# Fitting a helical minibinder to a DUF1203 protein

An exposed patch of protein poses an awkward chemical problem. Its charged side chains and backbone groups are already well served by water, so a binder must replace those partners while finding nonpolar surface to cover. The target here, a DUF1203 domain-containing protein from Pseudomonadota, offers such a mixture, spread over loops, strands and a bit of helix.

The target sequence: MTYRINGLAPDPFLKFYGLSDAALAESGVIRYEVETCPGFPDRIGMKDIAPGENALLLNYEHLPVSSPYRSCHAIFVQEGADRAYDRVGVVPEVMTRRAIALRGVDERGFIVDADIAQGNEIEPLIHRLFENSAVDYIHAHHAHNAKHGCFSGLIERV

The starting minibinder, 83 residues long: NHELELLERKISEKLEVLRELLESAEETLRELEAESGGDEDDPVIKAYRRAIRAIRRAIARARGQRYRVRQAREEAASSASSQ

Folding the sequences together gives this model.
């Protein structure tokens, strides 16, 4: 059993690229010029956005399920990103450097198992959650970043 | 509709040029950083970082422009089909 971790496809965000701040604000999107790193995790490429680059802060439905767990939250994406992170059997550094909550989501969209891990404990937790046959995929979020987009990514069996 | 097709092609060509320029600038910056031991105050390194930011912003603008042209083409094709 192995796993795949994916960033968000850029497609839903292309419409925002290159717009004025006023046009962005009409959609509730805010552009930030990043001043510090880490601090602005890009959900497309799954890396911290470098100082001097532009980040877009926007509301995203990161758990688009029909169950009561349906969730939206503010996230950052790097303006201009065109390729989602996609790796098999590798946990990205943006996840390993932080405490991360992994939530097993079943086919009905219910969270049926969960735990918190950091560093080299993340991969064993992924395997443990996938031992539960009810778990369809894993929803990941940063355990201690309630202010700046908790959602981190989705993890699937391969 | 033909004019939108030509515009999309022109934007895609610009993106290809910008991506090549970005790759070259990033490679040069990596070499400069290795030589300097990571001196953040080096004026040549600073200039390359500014140039790379400008190129990335141009790429972001071009990607957004291409998306909007593609949407206009889809809308034009849809209107023609429904008539």
């Amino acid at each position: 059993m192995t796993y795949r971790i994916n960033g968000l496809a850029p497609d839903p965000f292309l419409k925002f690229y290159g717009l004025s701040d006023a046009a962005l604000a009409e959609s509730g999107v805010i552009r930030y010029e990043v001043e510090t790193c880490p601090g602005f995790p890009d959900r497309i490429g799954m890396k911290d956005i470098a100082p001097g680059e532009n980040a877009l802060l926007l509301n995203y439905e990161h758990l688009p399920v029909s169950s009561p767990y349906r969730s939206c939250h503010a996230i950052f994406v790097q303006e201009g990103a065109d390729r989602a992170y996609d790796r098999v059997g590798v946990v990205p550094e943006v996840m390993t450097r932080r405490a991360i909550a992994l939530r097993g989501v079943d086919e009905r969209g219910f969270i049926v198992d969960a735990d918190i891990a950091q560093g080299n404990e993340i991969e064993p937790l992924i395997h443990r959650l996938f031992e539960n046959s009810a778990v369809d995929y894993i929803h990941a979020h940063h355990a201690h970043n309630a202010k700046h987009g908790c959602f981190s990514g989705l993890i699937e069996r391969v | 509709n033909h004019e939108l097709e030509l515009l999309e092609r022109k934007i895609s060509e610009k993106l290809e040029v910008l991506r090549e320029l970005l790759e070259s600038a990033e490679e040069t910056l990596r070499e400069l950083e290795a030589e300097s031991g990571g001196d953040e105050d080096d004026p040549v390194i600073k200039a390359y970082r500014r140039a790379i930011r400008a190129i990335r912003r141009a790429i972001a603008r071009a990607r957004g422009q291409r998306y909007r042209v593609r949407q206009a083409r889809e809308e034009a094709a849809s209107s023609a089909s429904s008539q």

Nothing here is measured in a lab: every structure is computed, and every effect is judged from a predicted interface.

At the start, the binder meets the target through its second helix. Arginines reach the target's Glu33, Glu53 and Asp82, and a tyrosine lies against its Leu14 and Lys15. Each round makes script-chosen substitutions in the current lead, the best design so far.

## Round 1: tyrosine in place of Arg19, valine in place of Arg53

The binder's Arg19, on the first helix, has no steady target contact, while its Arg53, on the second, rests against the target's Gly52. The model predicts improved binding for the pair, and this variant becomes the current lead.

Tyr19 packs against and hydrogen-bonds to the target's Asp82, and Val53 still covers Gly52. The binder's Arg63 gives up its salt bridge to Asp82 and gains contact with the target's Tyr17. The new hydrogen bond may help, but this round cannot divide the credit between the substitutions.

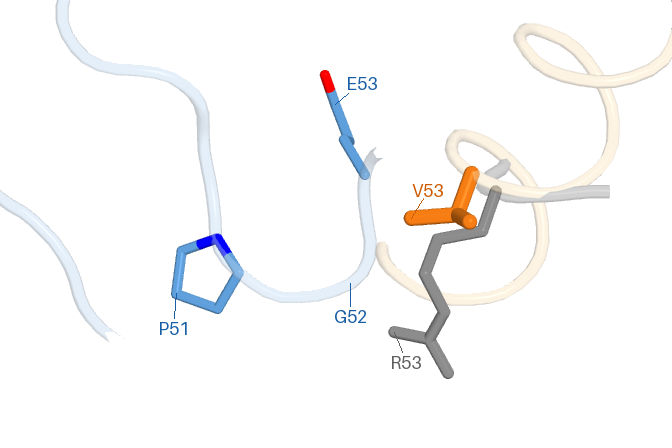
Valine in place of Arg53 beside the target's Pro51, Gly52 and Glu53, with the old side chain gray, the new one orange and target residues blue. The close-ups each come from a single predicted structure, whose polar contacts are dashed; the text follows the consensus of the predictions, so the two can differ.

## Round 2: lysine in place of Tyr19

Tyr19 is the first helix's link to the target's Asp82. The lysine variant's predicted binding is weaker than that of the current lead, so tyrosine stays.

Lysine might seem a natural partner for aspartate, yet it only grazes Asp82, and the pose shifts. A flexible, charged chain apparently cannot replace a hydroxyl held on a rigid ring.

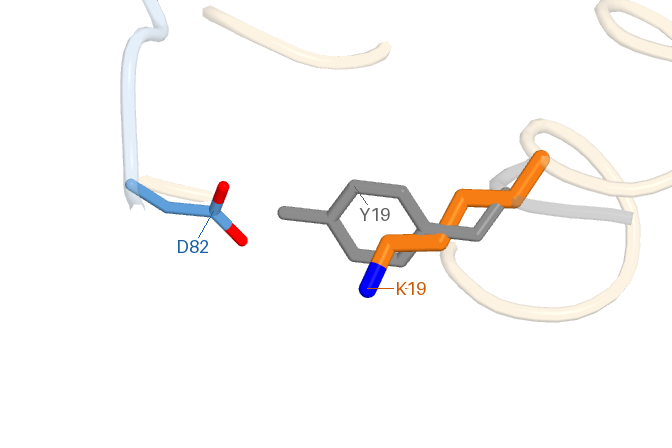
Lysine in place of Tyr19, with the target's Asp82.

## Round 3: tyrosine in place of Arg57

The binder's Arg57 forms a salt bridge with the target's Glu33 and a hydrogen bond to its Gly52 backbone. With the current lead as the baseline, tyrosine sharply lowers predicted affinity and is dropped.

The model finds no convincing placement for this variant. A neutral ring cannot form the salt bridge, which likely matters here.

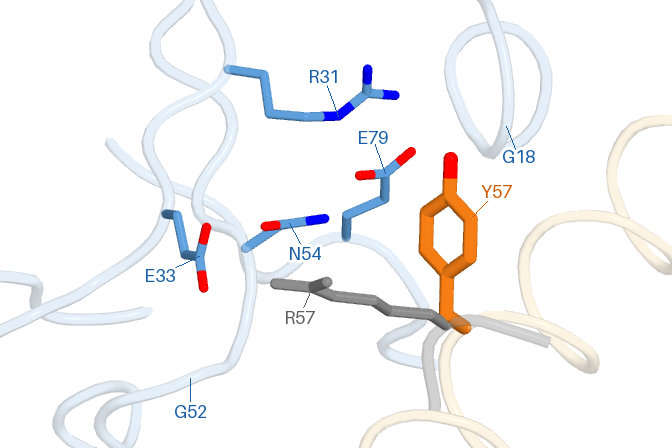
Tyrosine in place of Arg57, with target residues including Glu33, Gly52 and Asn54.

## Round 4: tyrosine in place of Gly64

The binder's Gly64 just brushes the target's Leu14 and Tyr17. Modelled binding by the tyrosine variant trails the current lead by a wide margin, and glycine remains.

No reliable pose emerges. The helix probably passes too close to the target here to leave room for a ring.

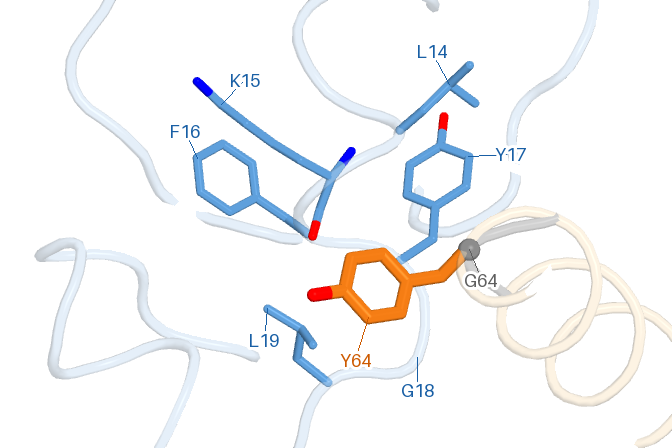
Tyrosine in place of Gly64, laid onto the earlier pose beside target residues Leu14 through Leu19.

## Round 5: phenylalanine in place of Tyr19

This substitution removes only the hydroxyl from the binder residue that meets the target's Asp82. Here's what it does in the model: it lowers affinity, so Tyr19 is kept.

Phe19 has no steady target contact. Together with the lysine result, this suggests that the ring's value lies in positioning a hydrogen bond donor.

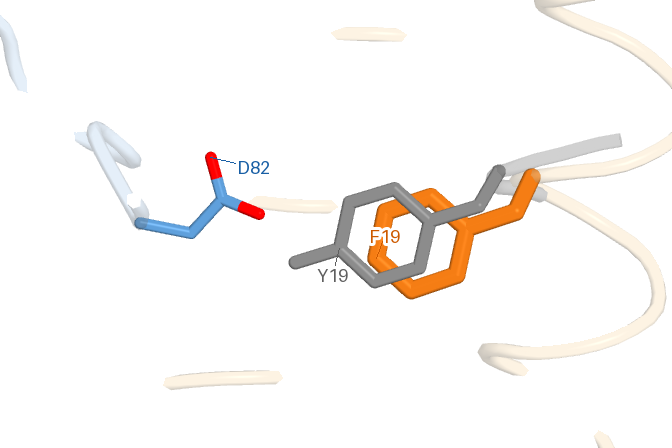
Phenylalanine in place of Tyr19, with the target's Asp82.

## Round 6: isoleucine in place of Arg68

The binder's Arg68 hydrogen-bonds to the backbone of the target's Tyr17. The isoleucine variant's predicted affinity sinks far below the current lead's, and it is set aside.

Its position on the target is uncertain. Isoleucine is short and its side chain donates no hydrogen bonds, so it presumably leaves that loop without a partner.

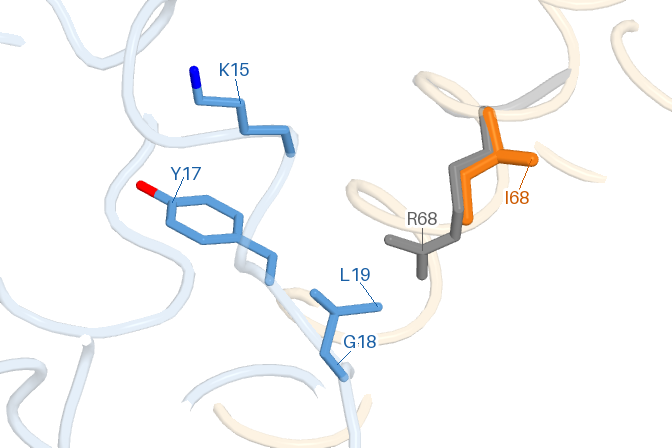
Isoleucine in place of Arg68, laid onto the earlier pose near the target's Lys15, Tyr17, Gly18 and Leu19.

## Round 7: lysine in place of Arg57

Arg57 ties the binder to the target's Glu33 side chain and Gly52 backbone. The model returns improved binding for lysine, making this the current lead.

Lys57 preserves both interactions, and the binder's Val53 now also touches the target's Glu53. Set beside tyrosine, this points to a need for positive charge. Lysine's smaller tip may simply fit better than arginine's.

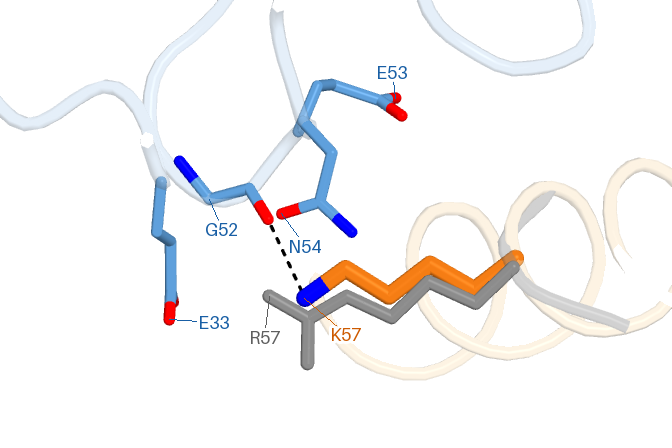
Lysine in place of Arg57, with the target's Glu33, Gly52, Glu53 and Asn54.

## Round 8: alanine in place of Ser78

The binder's Ser78, near the end of the second helix, makes no lasting target contact. The alanine variant's computed binding is on par with the current lead's, and the change is not adopted.

Ala78 is also out of reach. Alanine generally favors helices, but that brings no evident benefit here.

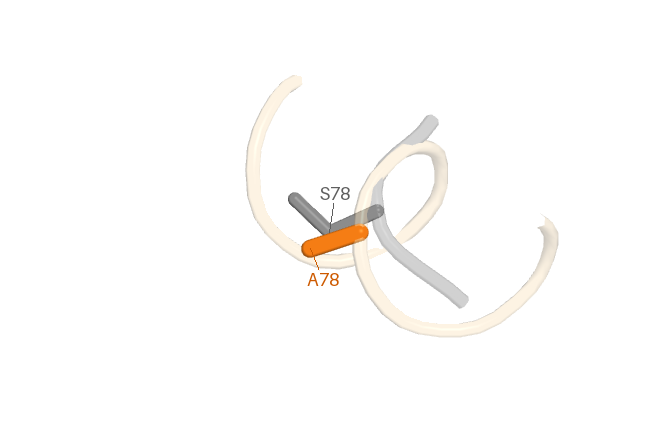
Alanine in place of Ser78, with no target residue close enough to draw.

## Round 9: leucine in place of Ala76

The binder's Ala76 also sits away from the target. Leucine keeps predicted affinity at about baseline, so the current lead stands.

Leu76 finds no partner either, and the added nonpolar surface seemingly has nothing on the target to cover.

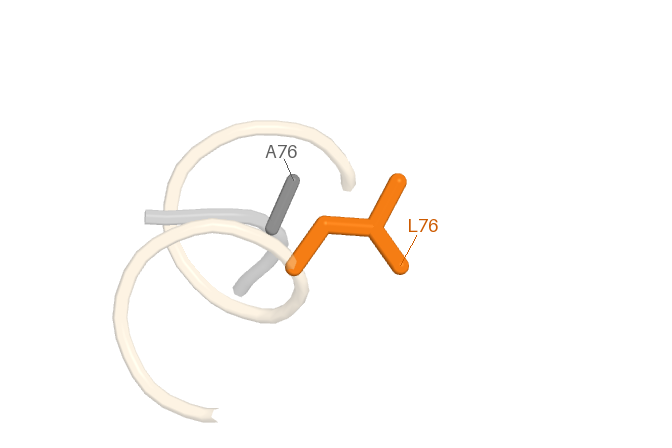
Leucine in place of Ala76, with no target residue close enough to draw.

## Round 10: asparagine in place of Arg63, phenylalanine in place of Gly64

The binder's Arg63 lies against the target's Tyr17 and Asp82 and hydrogen-bonds to its Gly80 and Ala81 backbone. Neighboring Gly64 skims the target's Leu14 and Tyr17. Predicted binding by the double variant falls far behind the current lead, and neither change is kept.

The model cannot settle on a pose. Round 4 makes the ring at position 64 a suspect, but asparagine's own effect is unknown.

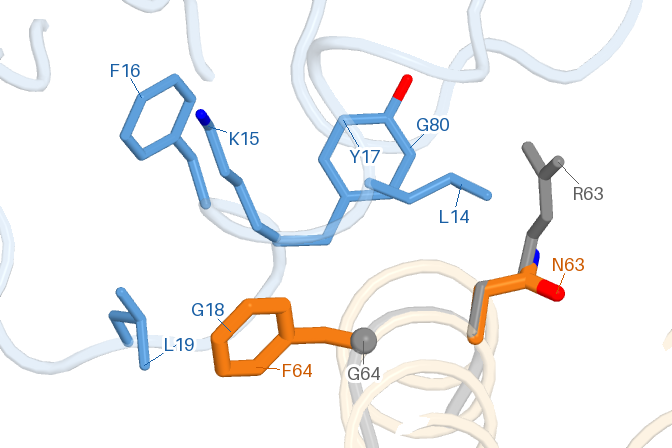
Asparagine in place of Arg63 and phenylalanine in place of Gly64, laid onto the earlier pose near the target's Leu14, Tyr17 and Gly80.

## Round 11: serine in place of Ala60, tyrosine in place of Arg63

The binder's Ala60 rests on the target's Glu79, while Arg63 spans the target's Tyr17 and the loop from Gly80 to Asp82. In the model, this pair lowers affinity steeply, and both are discarded.

Ser60 still touches Glu79. Tyr63 packs against Tyr17 and Asp82 and hydrogen-bonds to the latter, but arginine's backbone bonds are gone. The binder's Arg68 also loses its hold on the target's Lys15 backbone and Leu19. Either substitution could be unsettling the fit.

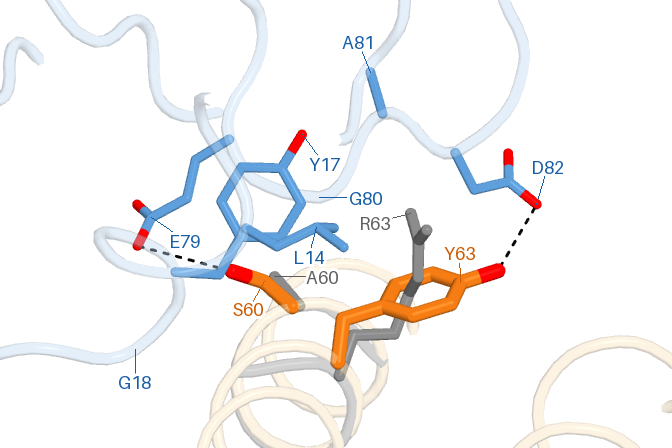
Serine in place of Ala60 and tyrosine in place of Arg63, with target residues including Tyr17, Glu79 and Asp82.

## Round 12: histidine in place of Tyr67

The binder's Tyr67 lies across the target's Leu14 and Lys15. The histidine variant's affinity is expected to drop well below the current lead's, so tyrosine stays.

There is no dependable pose to inspect. A smaller, more polar ring probably covers the leucine and the lysine's hydrocarbon stem poorly.

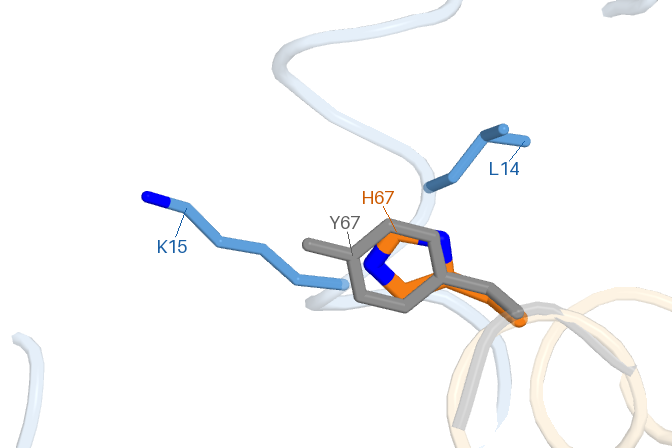
Histidine in place of Tyr67, laid onto the earlier pose beside the target's Leu14 and Lys15.

## Round 13: valine in place of Arg61

The binder's Arg61 makes only glancing contact with the target's Gly18. Valine gives improved binding in the model and joins the current lead.

Val61 touches Gly18 just as lightly, so its own contacts don't explain the gain. Elsewhere, the binder's Tyr19 regains packing against the target's Asp82, hinting at a small change in seating.

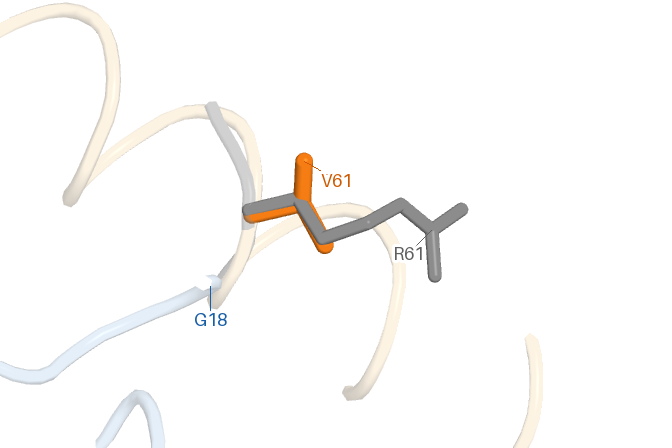
Valine in place of Arg61, with the target's Gly18.

## Round 14: methionine in place of Lys46

The binder's Lys46, on the second helix, has no consistent target partner. The methionine variant's predicted binding is level with the current lead's, and lysine is retained.

Met46 stays clear of the target too, so this charge appears to matter little to the interface.

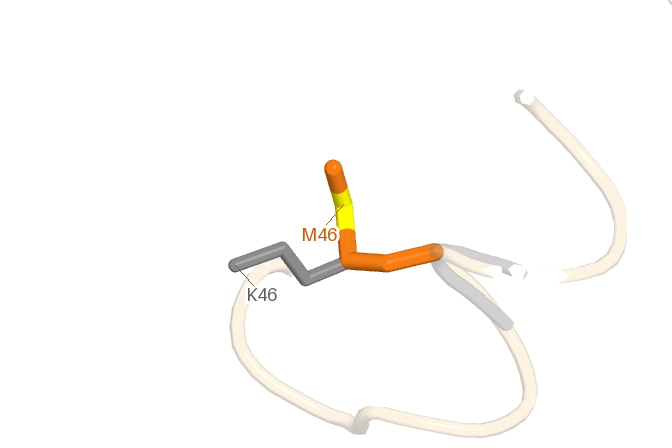
Methionine in place of Lys46, with no target residue close enough to draw.

## Round 15: leucine in place of Arg63

Arg63 now packs against the target's Tyr17 and Asp82 and hydrogen-bonds to its Ala81 backbone. Relative to the current lead, leucine raises predicted affinity and is carried forward.

Leu63 sits against the target's Tyr17 and Gly80 without that hydrogen bond. Compact nonpolar packing seems to suit this spot, and arginine's polar contacts prove dispensable in the model. Asparagine and tyrosine each came with a second substitution, so neither offers a clean comparison.

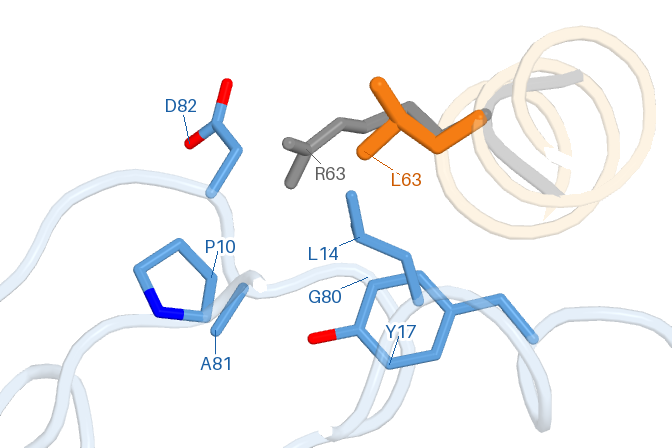
Leucine in place of Arg63, with target residues including Tyr17, Gly80, Ala81 and Asp82.

## The resulting design

The best design overall carries Tyr19, Val53, Lys57, Val61 and Leu63. Its predicted binding is far better than the starting design's, and the model is confident in the interface.

Its sequence: NHELELLERKISEKLEVLYELLESAEETLRELEAESGGDEDDPVIKAYRRAIVAIRKAIAVALGQRYRVRQAREEAASSASSQ

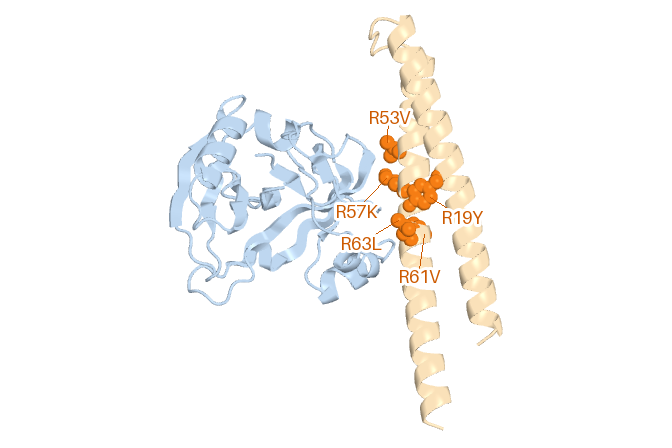
The whole final complex, with the target pale blue, the binder pale orange and side chains that differ from the start as orange spheres.

## What this target wants

The predictions favor a few well-placed polar groups: lysine at binder position 57 for the target's Glu33 and Gly52, arginine at 68 for the backbone of its Lys15 and Tyr17, and tyrosine at 19 for its Asp82. The binder's Arg56 forms a salt bridge with the target's Glu53 despite the like charge of the target's Lys47 nearby, though it is never substituted.

Around these, the predictions favor close packing, with the binder's Tyr67 over the target's Leu14 and Lys15, and its Leu63 against the target's Tyr17 and Gly80. Valine is preferred to arginine at binder position 61. The binder's Val53 and Ala60 add small contacts, though neither is tested alone.

The changes to avoid, by these predictions, are a ring at binder position 64, an uncharged ring at 57, a smaller polar ring at 67, and loss of the hydroxyl at 19 or the hydrogen bond donor at 68. The substitutions tried at 46, 76 and 78, away from the target, make little computed difference.